The surface this binder covers is mostly helical, with a short stretch of strand at one edge. It offers a run of aromatic and aliphatic side chains, interspersed with charged and polar ones, and belongs to a RelE/ParE family toxin from a type II toxin-antitoxin system of Cytophagales.

Target sequence: MDSGTEIIWRDEAKEDFRDALQYLSRSSLRYTEQWVDELNRKLTLLATFPEMGRIVPEKNTSFFREILVGKYRVLYIYLQKTITIVAIRHSASDVDRIQ

The binder is an antibody Fv, made of a heavy and a light variable domain.

Starting design: VH: EVQLVESGAEVKKPGSSVKVSCKASGDNAKLLTISWVRQAPGQGLEWMGGITAEFEYTNYAQKFQGRVTITADESTSTAYMELSSLRSEDTAVYYCARNRPTNKPGVFSFGDLLVWGQGTTVTVSS VL: QSALTQPASVSGSLGQSVTISCTGSSSDMGDDNSVSWYQQHPGKAPNLMIYDNKRPSGVSNRFSGSKSGNTASLTISGLQAEDEADYYCSSSAYLKPVVFGGGTKLTVL

Backbone model:
């Protein structure tokens, strides 16, 4: 059996992705393409190294992790050889970090 | 390989709507990115819009904005195009087409249409 | 009408070469745009011949594409009778609508 990790997306995360595309493309189609390429590159790494994302303490759950793509946080859960993309959030302002 | 099969011909009255389906079949058939292209009798090809099925990202030609709705159902490998407020000049053959396969998830370029459906004739007459 | 301009018709003799041009604005044909070429025989769906100056698997190397400035070209060498068809260019770019040219009828003499 192939040992690869499956990546799936919650519907809400797909909506977040569409929102990010729309937001970024208003400023620059070139940057938007680069952002998606970087996302794809990091998701490929994530499939190989599912625990590479940092644990997200403000969710207070045992399995929430995140990776960064540009100014966006890509939140995911890793369970049973499956990575589930649960949200994409624009980074909070400097004053809005969880303490 | 992958084949796209469209729904049958339609005869419609002006002011009504039409919904054409496009089903992908074959081993590991996936929609990927589906475009809809029409061709009126004796005329050229006209891109109407498309959808990246995985992310339900749609893009429409300005001419059809507000009249066309493109959707996809990955569970049945079927895309749909609905054109509302039909007029006689909407009489055409409607093709669905899929982009060529790529290594990138979520193809967001709607060109490079490699696989084409057989076309659906829609006739709008009184 | 069409955002991309093609000649209405082109002709060539068996065994010769022809070139079909496709010209548009910088927003439709600039460096960020990919150009594709389609062949369409009467009563049939279009067939992709060239994408971004490359050939899909199964397309003869007699077909080649190029792009310079705001003009793309499809060149067909060694003309054969079955090359007689309509030819369309299209341009696409990331997240943007696709536009087609008006089409060129190729007659093989």
């Amino acid at each position: 059996m192939d040992s690869g990790t499956e990546i799936i997306w919650r519907d809400e995360a797909k909506e977040d992705f569409r929102d990010a595309l729309q937001y970024l493309s208003r400023s620059s189609l070139r940057y938007t393409e680069q952002w998606v390429d970087e996302l794809n590159r990091k998701l490929t790494l994530l499939a190989t190294f599912p625990e590479m994302g940092r644990i997200v303490p403000e969710k207070n759950t045992s399995f929430f992790r995140e990776i960064l793509v540009g100014k966006y946080r890509v939140l995911y859960i890793y369970l049973q050889k499956t990575i589930t993309i649960v949200a994409i959030r624009h980074s909070a302002s400097d004053v809005d970090r969880i303490q | 390989e992958v084949q796209l099969v469209e729904s049958g011909a339609e005869v419609k009255k002006p002011g009504s709507s039409v919904k054409v389906s496009c089903k992908a079949s074959g081993d590991n058939a996936k929609l990927l990115t589906i475009s809809w292209v029409r061709q009126a009798p004796g005329q050229g090809l006209e891109w109407m819009g498309g959808i990246t099925a995985e992310f339900e990202y749609t893009n429409y030609a300005q001419k059809f904005q507000g009249r066309v709705t493109i959707t996809a159902d990955e569970s049945t490998s079927t895309a749909y195009m609905e054109l509302s407020s039909l007029r006689s000049e909407d009489t055409a053959v409607y093709y669905c087409a899929r982009n060529r396969p790529t290594n990138k998830p979520g193809v967001f370029s709607f060109g490079d249409l490699l696989v084409w459906g057989q076309g659906t004739t829609v006739t709008v007459s009184s | 009408q069409s955002a991309l301009t093609q000649p209405a018709s082109v002709s060539g003799s068996l065994g010769q070469s022809v070139t079909i041009s496709c010209t548009g604005s910088s927003s439709d044909m600039g460096d960020d745009n990919s150009v594709s070429w389609y062949q369409q025989h009467p009563g049939k769906a279009p067939n992709l011949m060239i994408y971004d100056n490359k050939r899909p698997s199964g397309v003869s190397n007699r077909f080649s594409g190029s792009k310079s400035g705001n003009t793309a070209s499809l060149t067909i060498s060694g003309l054969q009778a079955e090359d007689e068809a309509d030819y369309y260019c299209s341009s696409s770019a990331y997240l943007k609508p696709v536009v087609f040219g008006g089409g060129t009828k190729l007659t093989v003499l």

Every structure and binding outcome here comes from computation rather than experiment. Residues are numbered sequentially along each chain, not by an antibody scheme, and the binder's are labelled heavy or light.

In the starting model, CDR-H2 lies against target W9, K14, F17, R18 and L21, while CDR-H3 reaches F17, L21, D37 and N40. CDR-L3 covers target L29, T32, E33 and V36, and light D32 in CDR-L1 forms a salt bridge with R30. Each step makes one replacement in the current lead, which at first is this design.

With heavy E54I introduced, the predicted affinity for the target rises, and the variant becomes the current lead. This CDR-H2 position keeps its backbone hydrogen bond to target K14, while neighbouring heavy F55 stops resting against that lysine. The contacts do not explain the gain, though the spot may suit a nonpolar side chain better than a carboxylate, which is costly to take out of water.

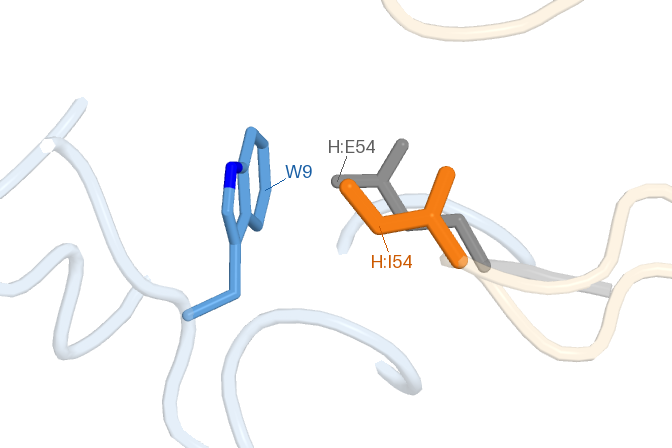
Heavy E54I beside target W9, with the old side chain in gray, the new one in orange and the target in blue. Dashes in these pictures mark polar contacts in a single prediction; the text goes by what most predictions agree on, which may be fewer bonds.

For heavy F108I, the computed verdict is weaker binding than the current lead, so phenylalanine stays. From CDR-H3, the ring lies against target F17, L21 and V36. Isoleucine still meets F17 and L21 but loses V36, which suggests that spanning this whole hydrophobic patch matters.

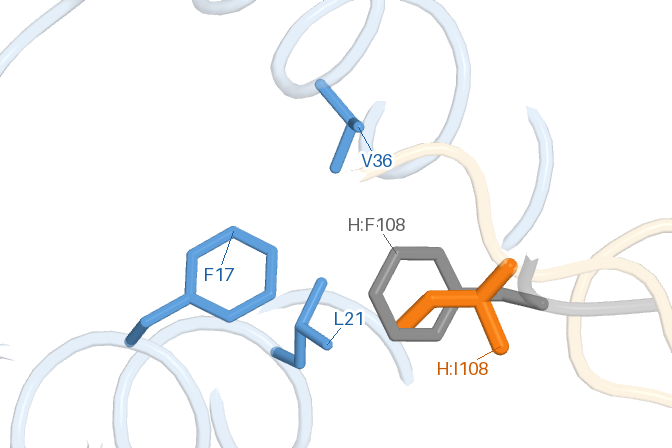
Heavy F108I with target F17, L21 and V36.

Modelling light L95F against the target places it far below the current lead, and it is dropped. The CDR-L3 leucine nestles against target L21 and L29, whereas the phenylalanine variant cannot be placed reliably on the target. A rigid ring may be too bulky here, but there are no trustworthy new contacts to confirm that.

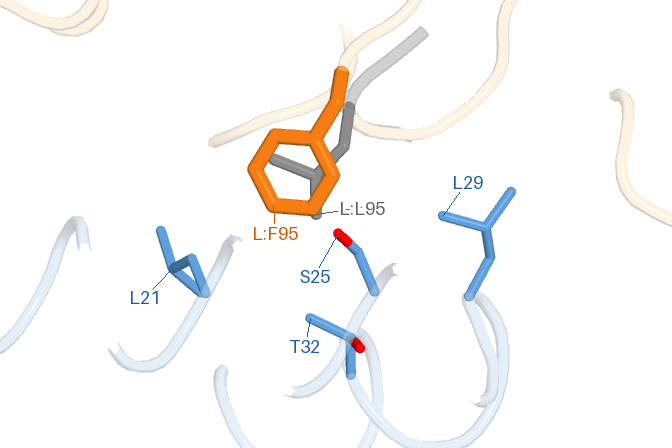
Light L95F with target L21, S25, L29 and T32.

Judged against the current lead, the light Y94F variant's predicted hold is firmer, and the replacement is kept. Tyrosine lies along target T32 and E33, and phenylalanine does the same while also engaging V36. Removing the hydroxyl probably lets the ring settle more comfortably against the nonpolar parts of this helical surface.

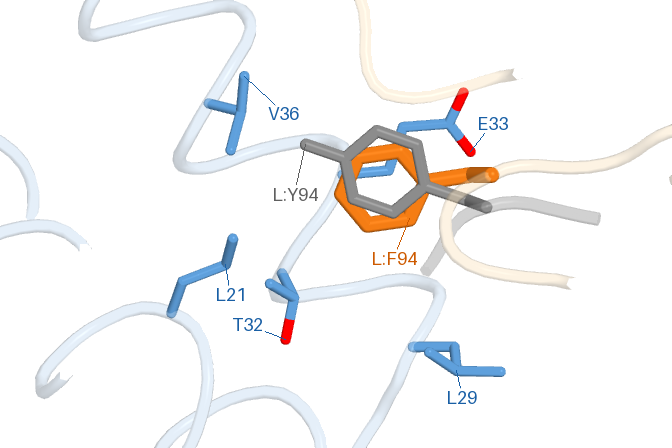
Light Y94F with target L21, L29, T32, E33 and V36.

When heavy E56D is introduced, the modelled complex is about as tight as before, and the lead keeps glutamate. That side chain only grazes target K14 and R18, and the shorter aspartate grazes R18 alone. With the charge preserved and so little contact at stake, there seems to be little to gain or lose.

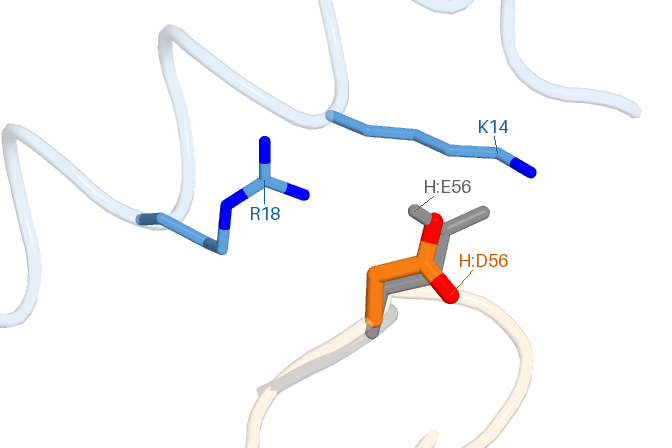
Heavy E56D with target K14 and R18.

Heavy F55N is predicted to impair binding severely and is set aside. Phenylalanine sits against target W9 and F17 and makes a backbone hydrogen bond to R18. With asparagine, no dependable arrangement of the complex emerges. A small polar amide is presumably a poor partner for these aromatic rings.

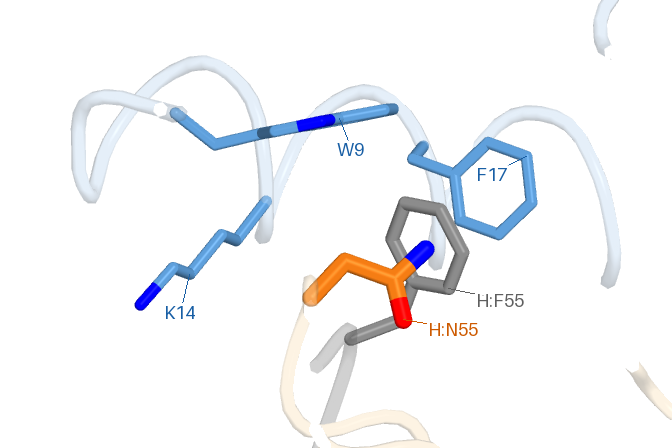
Heavy F55N with target W9, K14 and F17.

With light F94K introduced, the predicted affinity falls sharply, and the lead is unchanged. Lysine gives up the ring's contacts with target T32, E33 and V36 and instead forms a salt bridge with D37. Meanwhile heavy K104 loses its own bridge to D37, heavy P105 shifts from target N40 to L43, and heavy I54 and heavy F55 gain contact with K14. The new ion pair thus appears to displace an existing one, at the price of useful nonpolar contact.

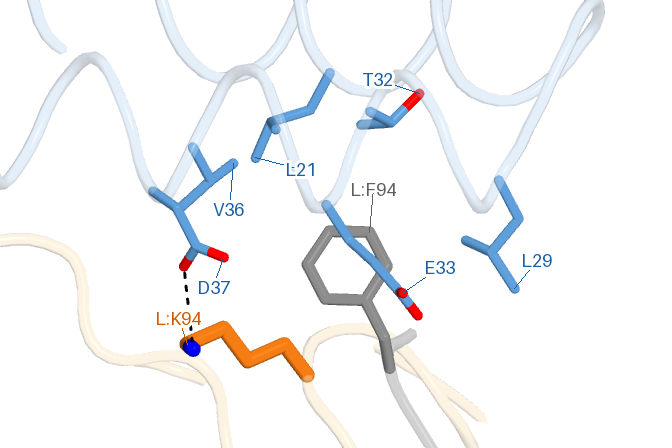
Light F94K with target L21, L29, T32, E33, V36 and D37.

The computed verdict on light F94P is much weaker binding than the current lead, so it is not carried forward. Where phenylalanine covers target T32, E33 and V36, proline yields no credible bound structure. It has far less reach and also restricts the backbone, and either could be responsible.

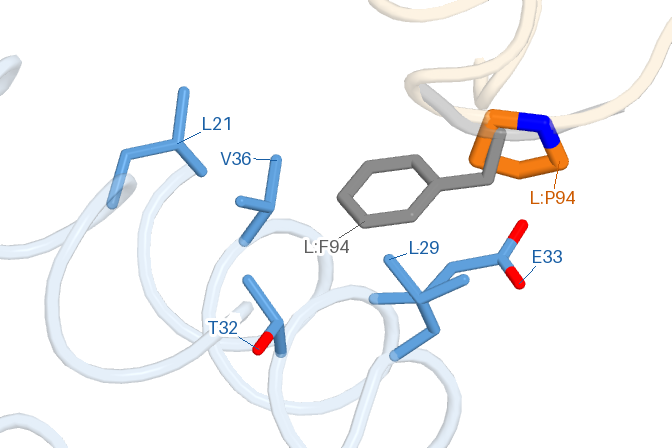
Light F94P laid onto the earlier design's pose, with target L21, L29, T32, E33 and V36.

Modelling heavy F55Q places it far below the current lead, which retains phenylalanine. Glutamine still touches target W9 and F17, but the backbone hydrogen bond to R18 is gone. Taken with the asparagine result, this suggests that reaching the aromatic patch is not enough when the side chain is polar.

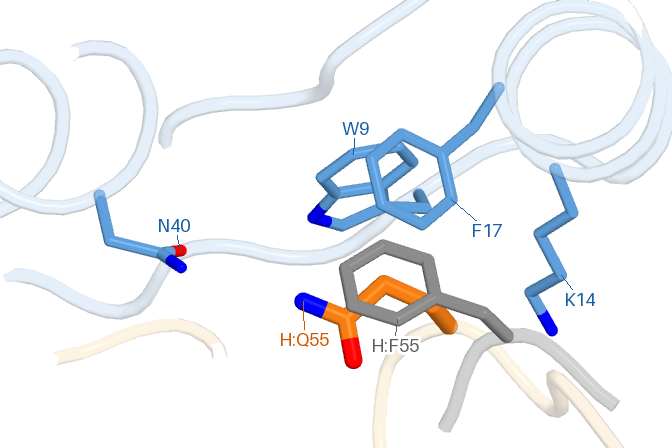
Heavy F55Q with target W9, K14, F17 and N40.

Against the current lead, the heavy F55V variant is expected to hold the target more firmly, and it takes over. Valine preserves the contacts with target W9 and F17 and the backbone hydrogen bond to R18. Around it, heavy I54 now meets W9, heavy E56 leans on K14, and heavy G106 gains a backbone hydrogen bond to N40. A smaller side chain that is still hydrophobic may let both loops sit closer to the target.

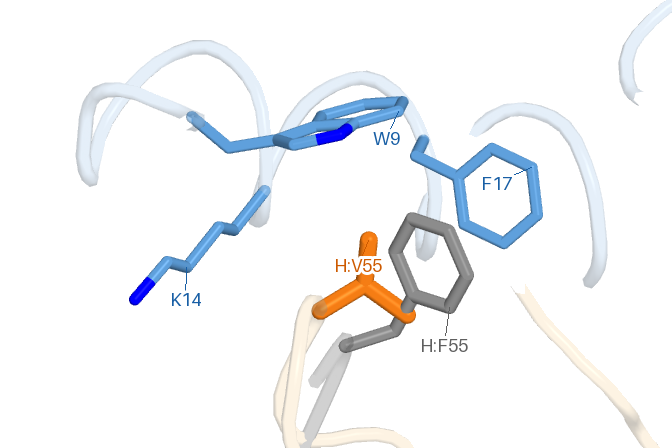
Heavy F55V with target W9, K14 and F17.

When heavy G106F is introduced, the predicted complex is tighter, and the replacement joins the lead. Glycine offers only its backbone hydrogen bond to target N40. Phenylalanine keeps that bond and lays its ring among W9, F17, L39, N40 and L43, although light L95 loses touch with target L21. The likely gain comes from covering hydrophobic surface that glycine leaves open.

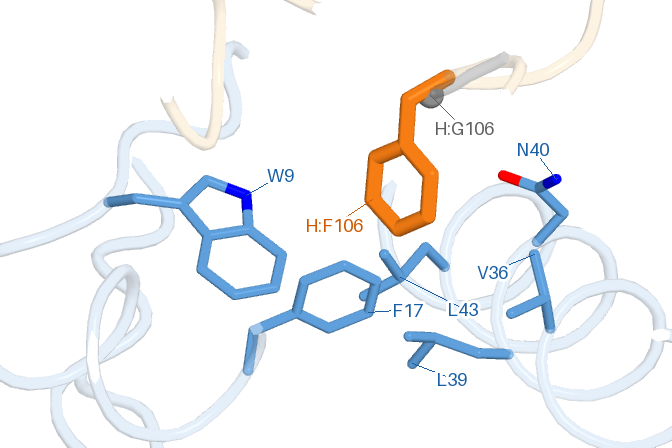
Heavy G106F with target W9, F17, V36, L39, N40 and L43.

Heavy F108L appears to improve binding in the model and is also carried forward. Leucine spans target F17, L21 and V36 just as the ring does, while heavy F106 gains V36 and gives up W9 and L43. Aromaticity therefore seems unnecessary at heavy 108. Leucine branches farther from the backbone than isoleucine, which may explain its better fit, though the two are tested in different leads.

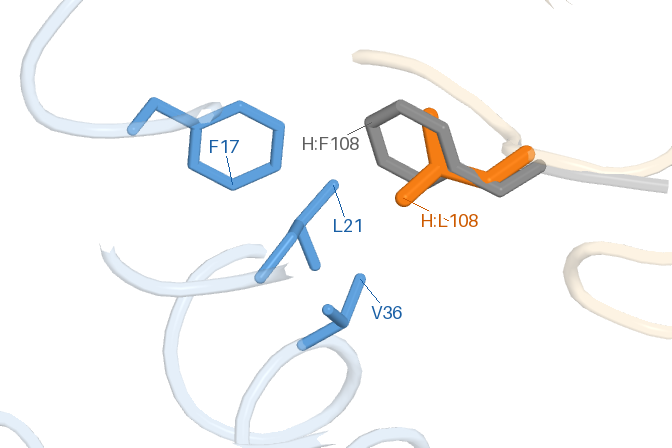
Heavy F108L with target F17, L21 and V36.

With light L95I introduced, the predicted affinity holds about steady, and leucine remains. Both side chains rest against target L29. This position apparently tolerates a change in branching at the same size, in contrast to the larger phenylalanine.

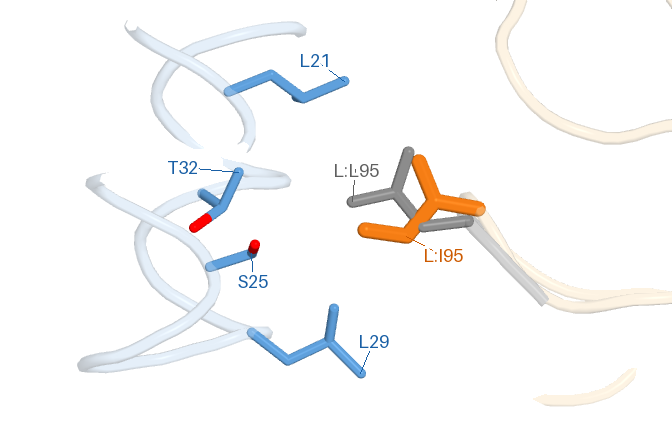
Light L95I with target L21, S25, L29 and T32.

For heavy L108R, binding is computed to weaken relative to the current lead, which stands. Arginine keeps target V36 but leaves F17 and L21 to form salt bridges with E33 and D37. Elsewhere, light D32 loses its bridge to target R30. The new ion pairs probably cannot repay these losses, since charges on a surface are already well served by water.

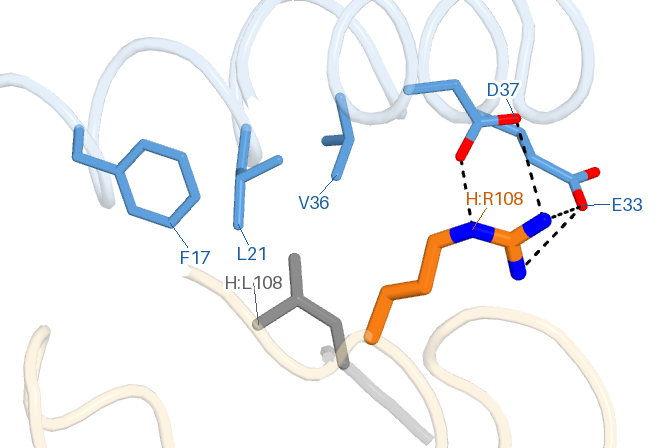
Heavy L108R with target F17, L21, E33, V36 and D37.

Modelling heavy I54F places it roughly level with the current lead, so isoleucine stays. Isoleucine touches target W9, and phenylalanine extends to I7 as well. The added contact brings no clear predicted benefit, which suggests that either hydrophobic side chain is adequate beside the strand.

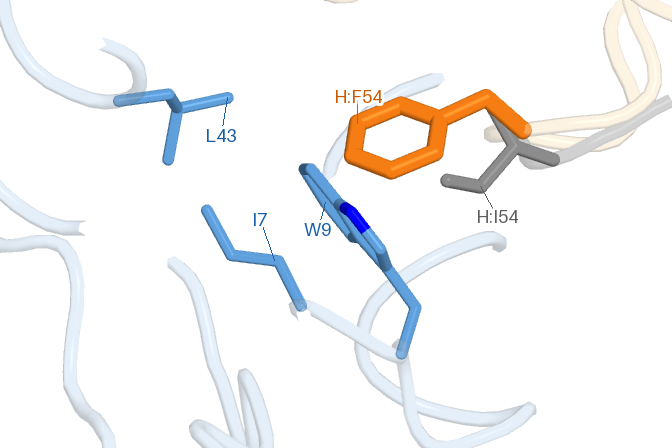
Heavy I54F with target I7, W9 and L43.

Judged against the current lead, the heavy F106S variant's predicted hold is looser, and it is discarded. Serine retains the backbone hydrogen bond to target N40 but loses the ring's packing against F17, V36, L39 and N40. Heavy K104 picks up contact with N40, evidently without making up the difference. Since glycine and serine both make the hydrogen bond, the advantage of phenylalanine most likely lies in its side chain.

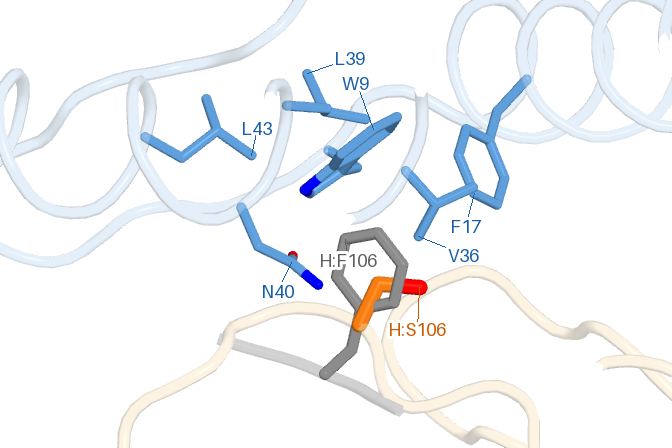
Heavy F106S with target W9, F17, V36, L39, N40 and L43.

The best design overall carries heavy E54I/F55V/G106F/F108L and light Y94F. Its predicted binding is far better than that of the starting design, and its interface is modelled with confidence.

Final design: VH: EVQLVESGAEVKKPGSSVKVSCKASGDNAKLLTISWVRQAPGQGLEWMGGITAIVEYTNYAQKFQGRVTITADESTSTAYMELSSLRSEDTAVYYCARNRPTNKPFVLSFGDLLVWGQGTTVTVSS VL: QSALTQPASVSGSLGQSVTISCTGSSSDMGDDNSVSWYQQHPGKAPNLMIYDNKRPSGVSNRFSGSKSGNTASLTISGLQAEDEADYYCSSSAFLKPVVFGGGTKLTVL

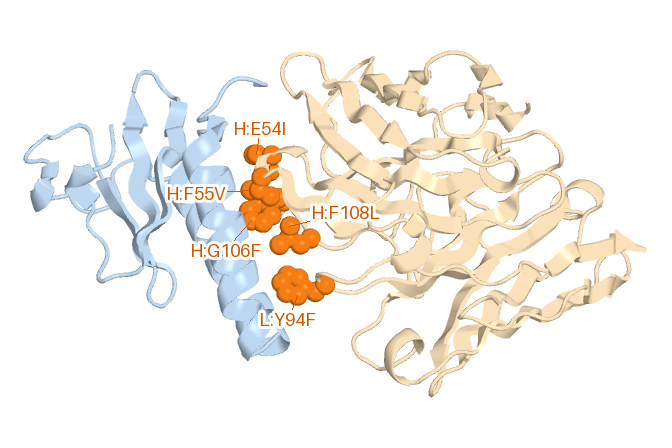
The whole final complex, with the target in pale blue, the binder in pale orange and the side chains that differ from the start as orange spheres.

On this target, the predictions favor hydrophobic side chains of the appropriate shape across W9, F17, L21, V36 and L39. In CDR-H2, heavy 55 does best with a compact valine against target W9 and F17, while heavy 54 accepts isoleucine or phenylalanine. In CDR-H3, heavy 106 benefits from a large ring, and heavy 108 from a leucine that spans target F17, L21 and V36. Light 94 favors phenylalanine over target L29, T32, E33 and V36, and light 95 favors leucine or isoleucine against L29.

Polar contacts border this core in the final model. Backbone hydrogen bonds join heavy V55 to target R18 and heavy F106 to N40. Salt bridges join light D32 to target R30 and heavy E56 to K14, although that glutamate also lies near the like-charged target D11.

The predictions argue against polar amides at heavy 55, very small residues at heavy 106, isoleucine at heavy 108, proline at light 94 and phenylalanine at light 95. They also disfavor trading hydrophobic contact at light 94 or heavy 108 for a positive charge, even when it finds a salt bridge to the target's E33 or D37.